User: A binder for this site on a betaproteobacterial BFN domain-containing protein has to cover hydrophobic strands while accommodating the charges and backbone groups around them. How does this minibinder approach that?

Target: MQEVRVRLTDLGPVVLLIAEGRAIPIFVDATVASSIQGALTGEKTERPMSHDLMHSILQSFGGRVVQAVITLKGATFHAALTVAFSDQVKVFDSRSSDSIALAIHSKAPIIVGRDLLESAGTPLPKSGVRM

Starting binder: MSEEERELRALVKIAIELGDKEAAYGIVFLQIFDPPEVREYRREAIRFLRRGGEDREAVRRFFREVFENRPIGKRFRAMAANAGQ

The predicted pose of the binder on its target:
Amino acid sequence: MQEVRVRLTDLGPVVLLIAEGRAIPIFVDATVASSIQGALTGEKTERPMSHDLMHSILQSFGGRVVQAVITLKGATFHAALTVAFSDQVKVFDSRSSDSIALAIHSKAPIIVGRDLLESAGTPLPKSGVRM
Amino acid sequence: MSEEERELRALVKIAIELGDKEAAYGIVFLQIFDPPEVREYRREAIRFLRRGGEDREAVRRFFREVFENRPIGKRFRAMAANAGQ
Repeated sequence: MQEVRVRLTDLGPVVLLIAEGRAIPIFVDATVASSIQGALTGEKTERPMSHDLMHSILQSFGGRVVQAVITLKGATFHAALTVAFSDQVKVFDSRSSDSIALAIHSKAPIIVGRDLLESAGTPLPKSGVRM
Repeated sequence: MSEEERELRALVKIAIELGDKEAAYGIVFLQIFDPPEVREYRREAIRFLRRGGEDREAVRRFFREVFENRPIGKRFRAMAANAGQ
């Protein structure tokens, strides 16, 4: 996975997972979009309580997000968030949007399954919209 | 804003006003990706409206031509099925 962008549309914000010239669009609610955009830019925007708090709690115990893996299972996107605490590693099932947000806040890699990229990844135009 | 963007926004607005959520999501999908092969069908829908065509028919014709008859429909449906995930 090469990049994450947040795009505003007439129906709400969309997160784009970009890899290999293709994007996977995921509609998210406004709070999650603000959380992701704030983490990507480092700018003070609306303060998202949940993901910032989760990241802070994790860090305070010496834990970290290792990775988020987004895959396709049937027609449904599946997110597996890997977290390390000391010598323990645990994998959590979550919404794709939450795993993406936490991974970005933690500067952890987001991995997109090959089947997901091939079936849901849509080629991006080379001269992109800058909105 | 480009003429292409204005035309897509007009169709999204009509789809929302008609309560056709699937069409609205589909047309928004095109705002993101802007595939060139769709542009003539968009122009046809706008020409239909300019000739006095009904809003519902314009949206339904455009949506059908782009999403039901083309491979891009599968990708749109993956996005729509996972909205809010």

Expert: Its second helix lies against the target's Leu11 and Phe27, and its tail hydrogen-bonds to target backbone. All structures and outcomes here are computed rather than measured, with binding predicted from a model's scoring of the interface. Mutated residues are always the binder's, and their contact partners the target's.

User: What about Ala24 to Arg, Phe29 to Gln and Ala83 to Gly? The originals touch Leu11, Thr122 and Phe27, respectively.

Expert: Predicted binding is far worse, with no reliable placement. Disturbing three nonpolar contacts together may be responsible.

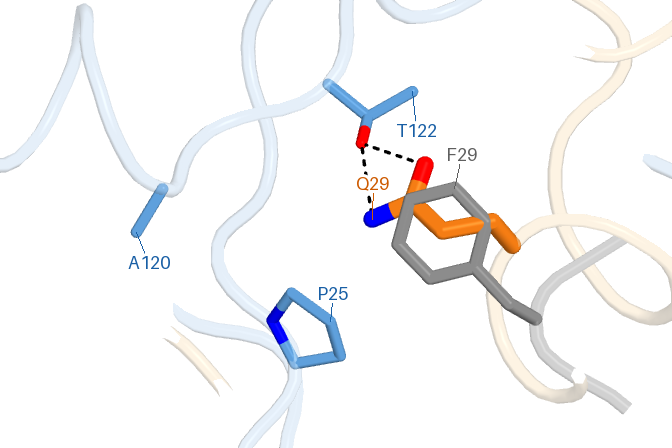
Phe29 to Gln near Pro25 and Thr122, with the old side chain gray, the new orange and target residues blue. The close-ups each come from a single predicted structure, whose polar contacts are dashed; the description keeps to bonds found in a majority of the models.

User: And Phe29 to His, Gln31 to Met, Ile46 to Leu and Arg75 to Lys? Phe29 touches Thr122, Gln31 hydrogen-bonds to Asp10, Arg75 bonds to Gly121's backbone, and Ile46 lacks a partner.

Expert: This variant is superior by the score and becomes the current lead. His29 hydrogen-bonds to Thr122, Lys75 bonds to the backbones of Glu118, Ser119 and Gly121, and Met31 grazes Arg130. The added bonds plausibly help, though no mutation is isolated.

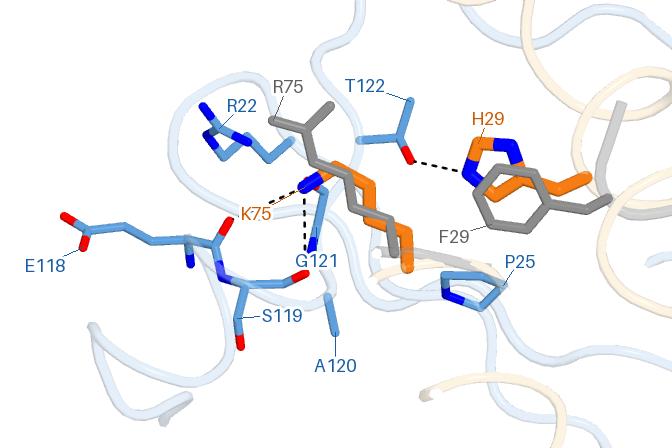
Arg75 to Lys and Phe29 to His near Glu118, Ser119, Gly121 and Thr122.

User: Phe33 nestles among Ala23, Pro25, Thr122 and Leu124. What of Phe33 to Tyr with Lys75 to Gln?

Expert: The pair is far inferior by the score and yields no trustworthy complex. The hydroxyl may suit that largely nonpolar pocket poorly.

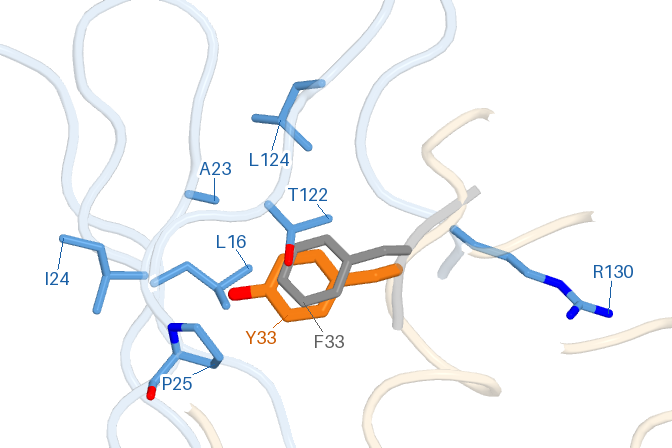
Phe33 to Tyr, overlaid on the earlier pose, near Ala23, Pro25 and Leu124.

User: Consider Glu4 to Leu, Val12 to Ala, Ala24 to Glu and Ile32 to Pro. Glu4 pairs with Arg130, Val12 and Ala24 touch Leu11, and Ile32 bonds backbone to backbone with Arg130.

Expert: It is predicted to bind far worse, and its position is uncertain. Proline lacks an amide hydrogen and could distort the second helix.

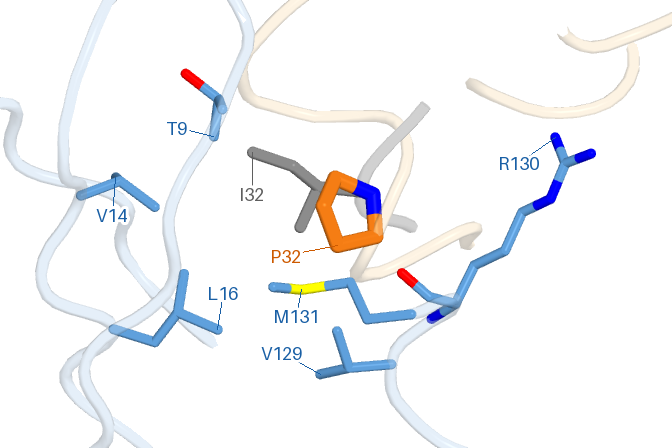
Ile32 to Pro, overlaid on the earlier pose, near Thr9, Leu16 and Arg130.

User: How about Tyr25 to Ile, Ile32 to Gln, Pro35 to Tyr and Ala83 to Leu? Tyr25 covers Leu11 and Phe27, Ile32 meets Thr9 and Leu16, Pro35 meets Thr122 and Pro125, and Ala83 grazes Phe27.

Expert: Far inferior by the score, it finds no convincing fit. Polar glutamine against a hydrophobic strand is one possible cause.

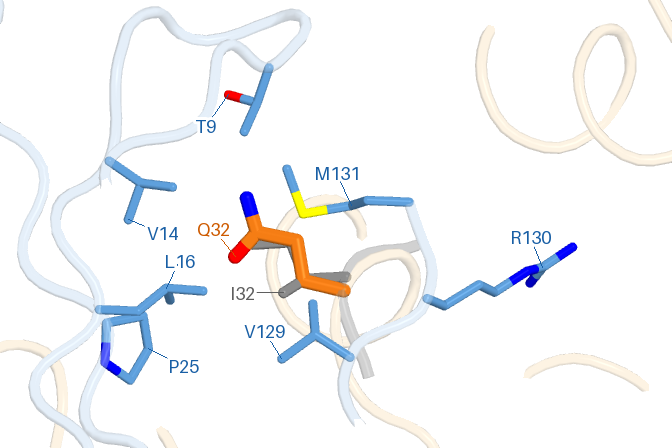
Ile32 to Gln, overlaid on the earlier pose, near Val14 and Leu16.

User: Suppose Tyr25 to Ile comes with Arg9 to Lys, Asp34 to Gln and Gln85 to Ser? Arg9 pairs with Asp10, Asp34 touches Arg130, and Gln85's backbone bonds to Ser97.

Expert: Predicted binding is much worse. Lys9 and Ile25 keep their partners, so the lost Ser97 bonds and several lost Arg130 contacts seem likelier causes.

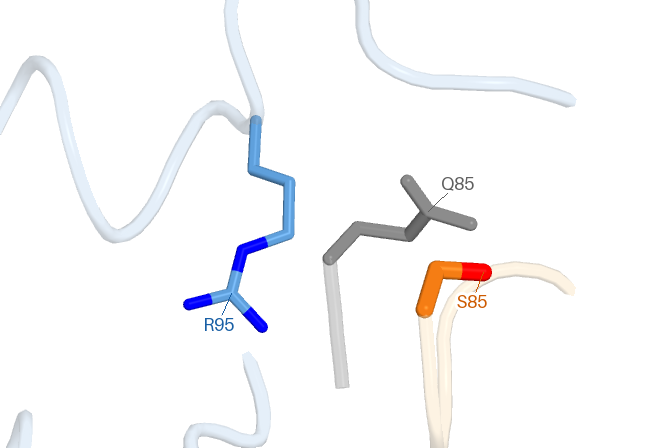
Gln85 to Ser near Arg95.

User: What about Glu4 to Asp, Lys75 to Arg and Gln85 to Val, where the originals engage Arg130, the backbone around Ser119, and Ser97?

Expert: This is far inferior by the score. The salt bridge and Ser97 bonds disappear, and Arg75 trades the backbone bonds for one to Thr122. Preserving charge apparently cannot replace reach and shape.

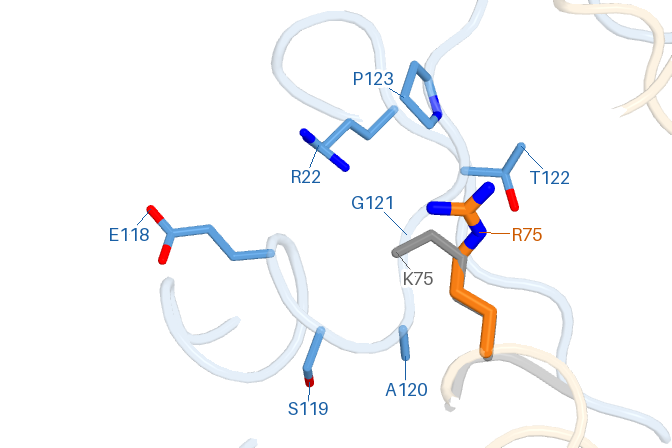
Lys75 to Arg near Arg22, Ala120 and Thr122.

User: Met79 rests on Pro25 and Phe27, while Glu40 and Tyr41 lack steady partners. What of Glu40 to Arg, Tyr41 to Val and Met79 to Ala?

Expert: The variant is predicted to bind far worse. Ala79 reaches only Phe27, probably leaving a gap, though the other mutations could unsettle the binder's fold.

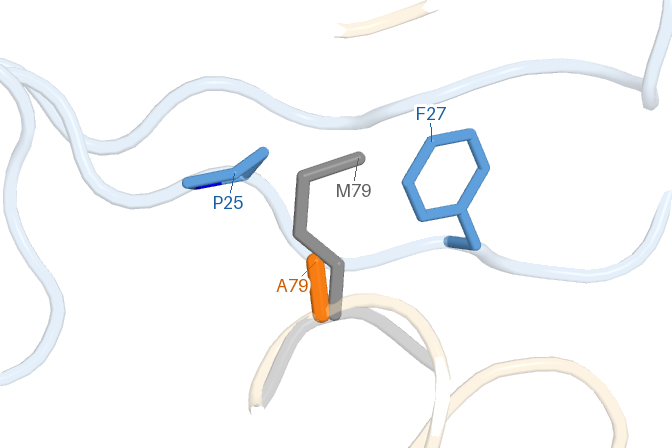
Met79 to Ala near Pro25 and Phe27.

User: And Glu4 to Tyr, Tyr25 to Arg and Met31 to Gln? Glu4 and Met31 meet Arg130, and Tyr25 covers Leu11 and Phe27.

Expert: By the score it is greatly inferior, with no dependable arrangement. A charge on that hydrophobic patch may be costly.

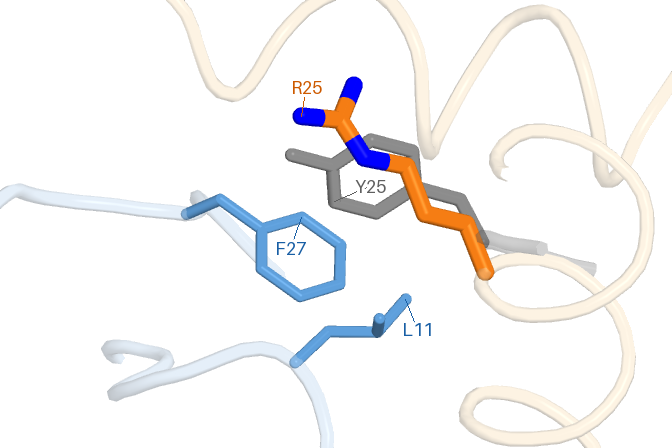
Tyr25 to Arg near Leu11 and Phe27.

User: Take Glu4 to Ser, Arg9 to Gln, Ile32 to Thr and Ala81 to Leu. Glu4 and Arg9 form salt bridges, Ile32 meets Thr9 and Leu16, and Ala81 brushes Ala75.

Expert: Binding is predicted to be far worse, and placement is unresolved. Removing both charges while shrinking a hydrophobic contact could explain it.

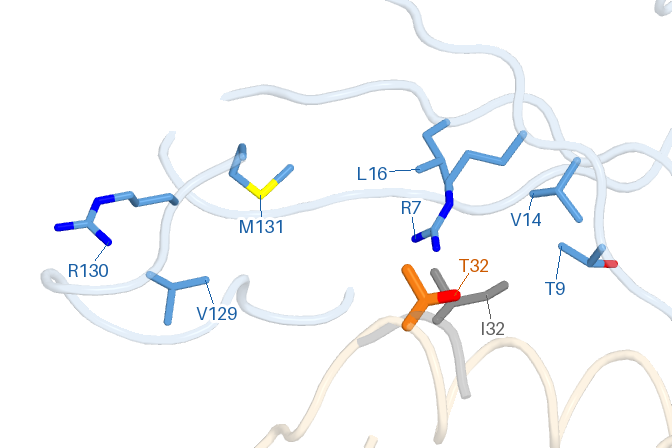
Ile32 to Thr near Thr9, Val14 and Leu16.

User: What about Arg9 to His, Val28 to Pro, Ile32 to Lys and Lys75 to Glu? Val28 touches Thr9, Leu11 and Phe27; the others' partners include Asp10, Leu16 and Gly121.

Expert: It is far inferior by the score, without a credible complex. Proline may bend the helix, and glutamate cannot donate hydrogen bonds to backbone carbonyls.

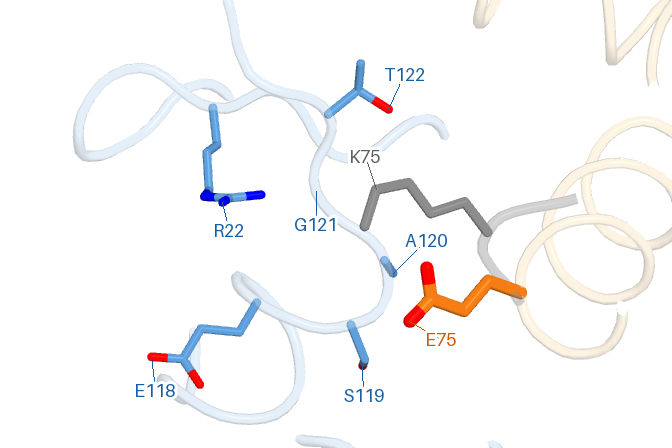
Lys75 to Glu, overlaid on the earlier pose, near Glu118, Ser119 and Gly121.

User: Met31 only grazes Arg130, and Arg39 has no lasting contact. How do Met31 to Gln and Arg39 to Thr fare?

Expert: Together they are predicted to bind far worse, although Gln31 regains its Asp10 hydrogen bond. The contacts do not explain this.

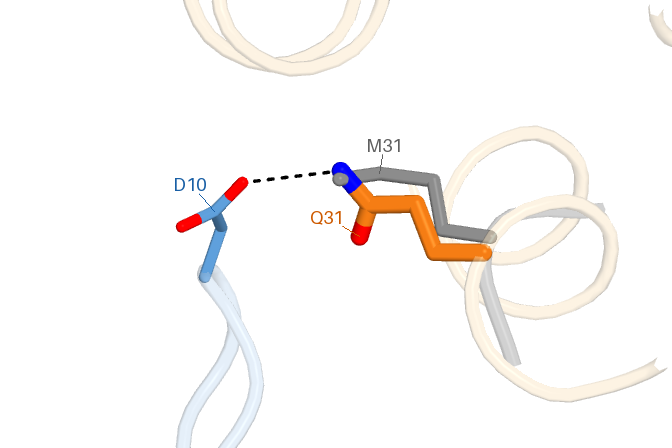
Met31 to Gln near Asp10.

User: And Leu8 to Phe, Ala83 to Lys and Gln85 to Arg? Leu8 brushes Arg130, Ala83 brushes Phe27, and Gln85 holds Ser97.

Expert: The result is far inferior by the score. The binder shifts, Arg85 leaves Ser97 for Thr76, and His29 loses its Thr122 bond. Perhaps the tail cannot accommodate two long, charged residues.

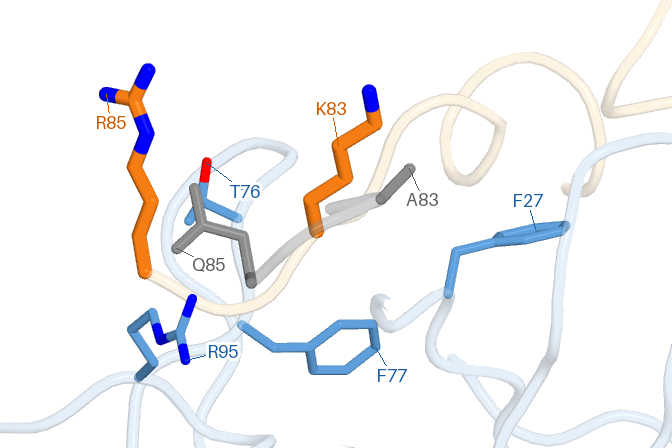
Gln85 to Arg and Ala83 to Lys near Phe27, Thr76 and Phe77.

User: Lys75 and Gln85 both bond to target backbone. What of Lys75 to Met with Gln85 to Asn?

Expert: Predicted binding is about the same, so the current lead stays. Met75 lies against Gly121 and Thr122, while Asn85 keeps Ser97 and adds bonds to the Phe77 and Ser96 backbones. Either lysine's bonds are dispensable, or these gains and less repulsion from the target's Arg22 compensate.

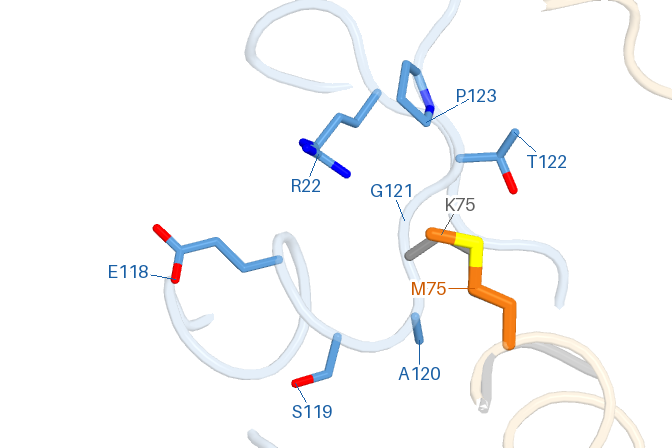
Lys75 to Met near Arg22, Gly121 and Thr122.

User: How about Pro35 to Asn, Pro36 to Glu and Ala58 to Lys? Only Pro35 has steady partners, Thr122 and Pro125.

Expert: The score is essentially level, and the mutations are not kept. Asn35 bonds to Pro123's backbone, possibly offsetting lost Leu11 and Arg130 contacts elsewhere.

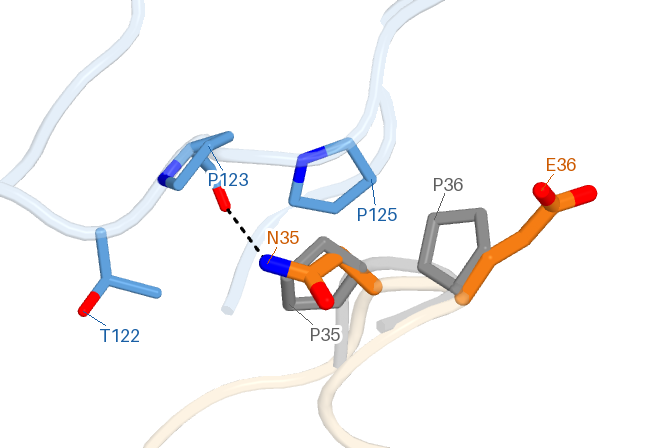
Pro35 to Asn and Pro36 to Glu near Thr122, Pro123 and Pro125.

User: Consider Val12 to Leu, Met31 to Glu, Phe33 to Leu and Asn82 to Val. The first three meet Leu11, Arg130 and the Pro25 pocket; Asn82 bonds to the Ala75 and Phe77 backbones.

Expert: It is predicted to bind much worse, with no clear docking position. Valine cannot make asparagine's side-chain bonds, and leucine may underfill the pocket.

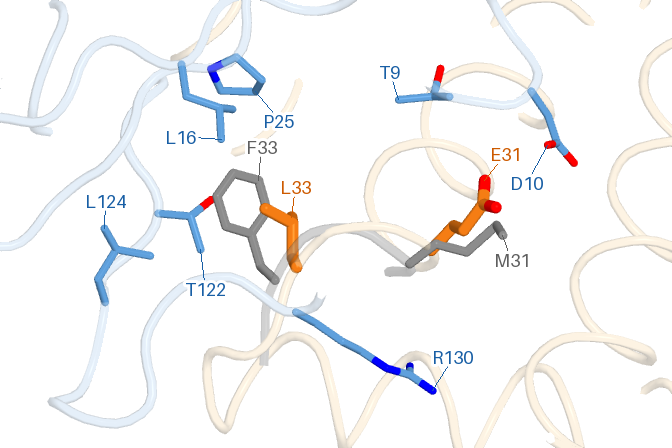
Phe33 to Leu and Met31 to Glu, overlaid on the earlier pose, near Asp10, Pro25 and Arg130.

User: Val12 touches Leu11, and Ala78 just reaches Phe77 and Ala120. What about Val12 to Ile and Ala78 to Leu?

Expert: Predicted to bind better, this becomes the current lead. Ile12 meets Asp10, while Leu78 spans Leu72, Ala75, Phe77, Ser119 and Ala120. Filling that hollow probably helps, though Ile12 may contribute.

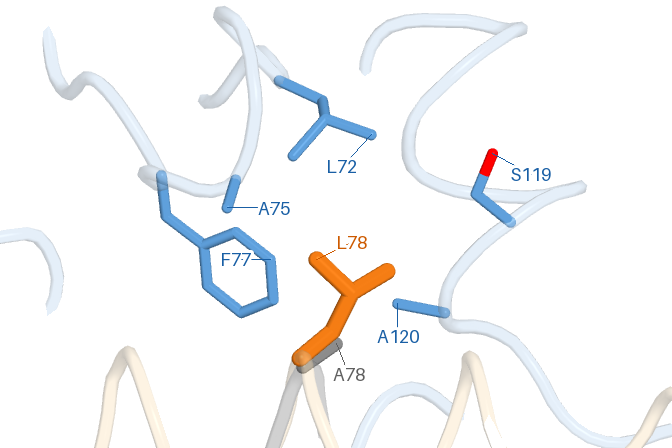
Ala78 to Leu near Leu72, Phe77 and Ala120.

User: And Ile32 to Leu, Tyr41 to Leu and Gly73 to Ala? Only Ile32 has steady contacts, with Thr9, Leu16 and Arg130.

Expert: This variant is superior by the score and is carried forward. Leu32 keeps the Arg130 backbone bond and now lies against Val14 and Met131. A closer fit or steadier helices could be responsible.

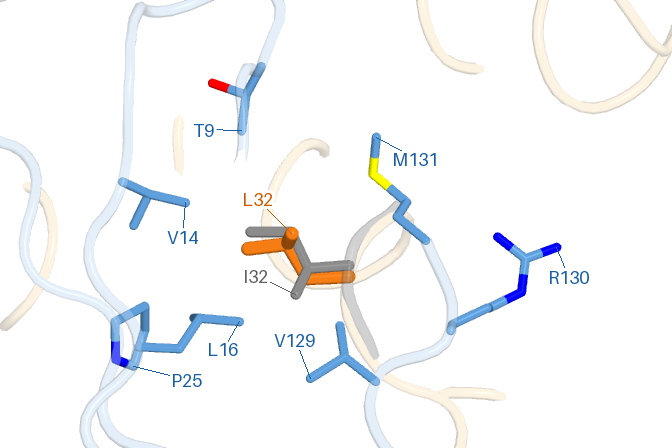
Ile32 to Leu near Val14, Arg130 and Met131.

User: What of Phe33 to Leu in the Pro25 pocket, with Lys75 to Ala at the backbone around Ser119?

Expert: Predicted binding is far worse. Leu33 gains Val129 but loses Pro25 and Leu124, and Ala75 retains only Ala120. Both side chains may be too small.

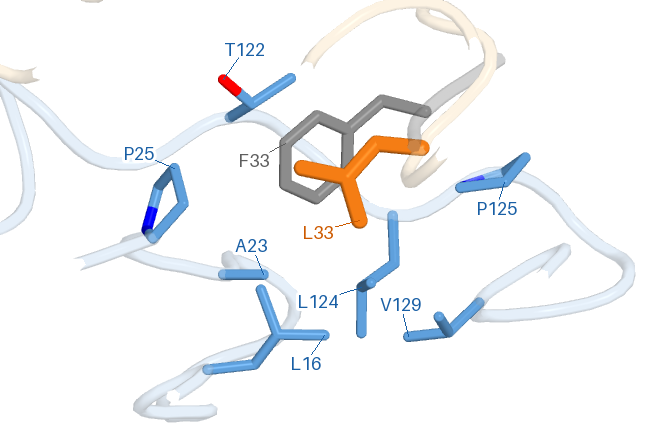
Phe33 to Leu near Pro25, Leu124 and Val129.

User: Which design is best overall?

Expert: The current lead is predicted to bind far better than the start. It carries Ile12, His29, Met31, Leu32, Leu41, Leu46, Ala73, Lys75 and Leu78.

Final binder: MSEEERELRALIKIAIELGDKEAAYGIVHLMLFDPPEVRELRREALRFLRRGGEDREAVRRFFREVFENRPIAKKFRLMAANAGQ

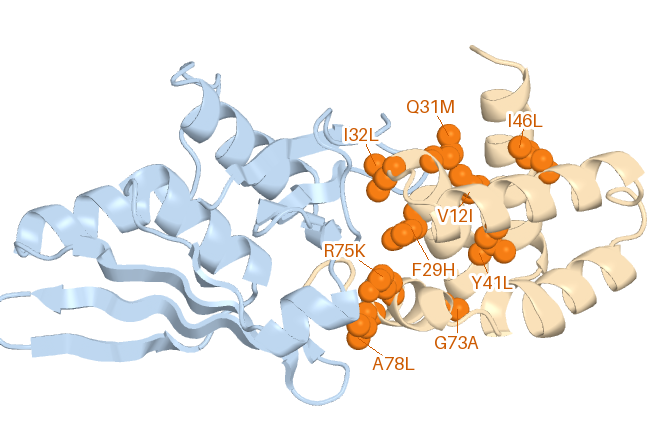
The final complex, with the target pale blue, the binder pale orange and changed side chains as orange spheres.

User: What does this target want from a binder?

Expert: The predictions favor hydrophobic coverage by binder Tyr25, Val28, Leu32, Phe33, Leu78 and Met79. Around these, they favor hydrogen bonds from His29, Lys75, Asn82 and the tail backbone, with Gln or Asn at 85, plus salt bridges from Glu4 and Arg9 to the target's Arg130 and Asp10. Methionine at 75 is tolerated alongside Asn85.

They disfavor prolines in the second helix, polar or smaller residues at the hydrophobic contacts, and tails that release the target's Ser97. Because every variant combines mutations, each single-position preference remains an inference.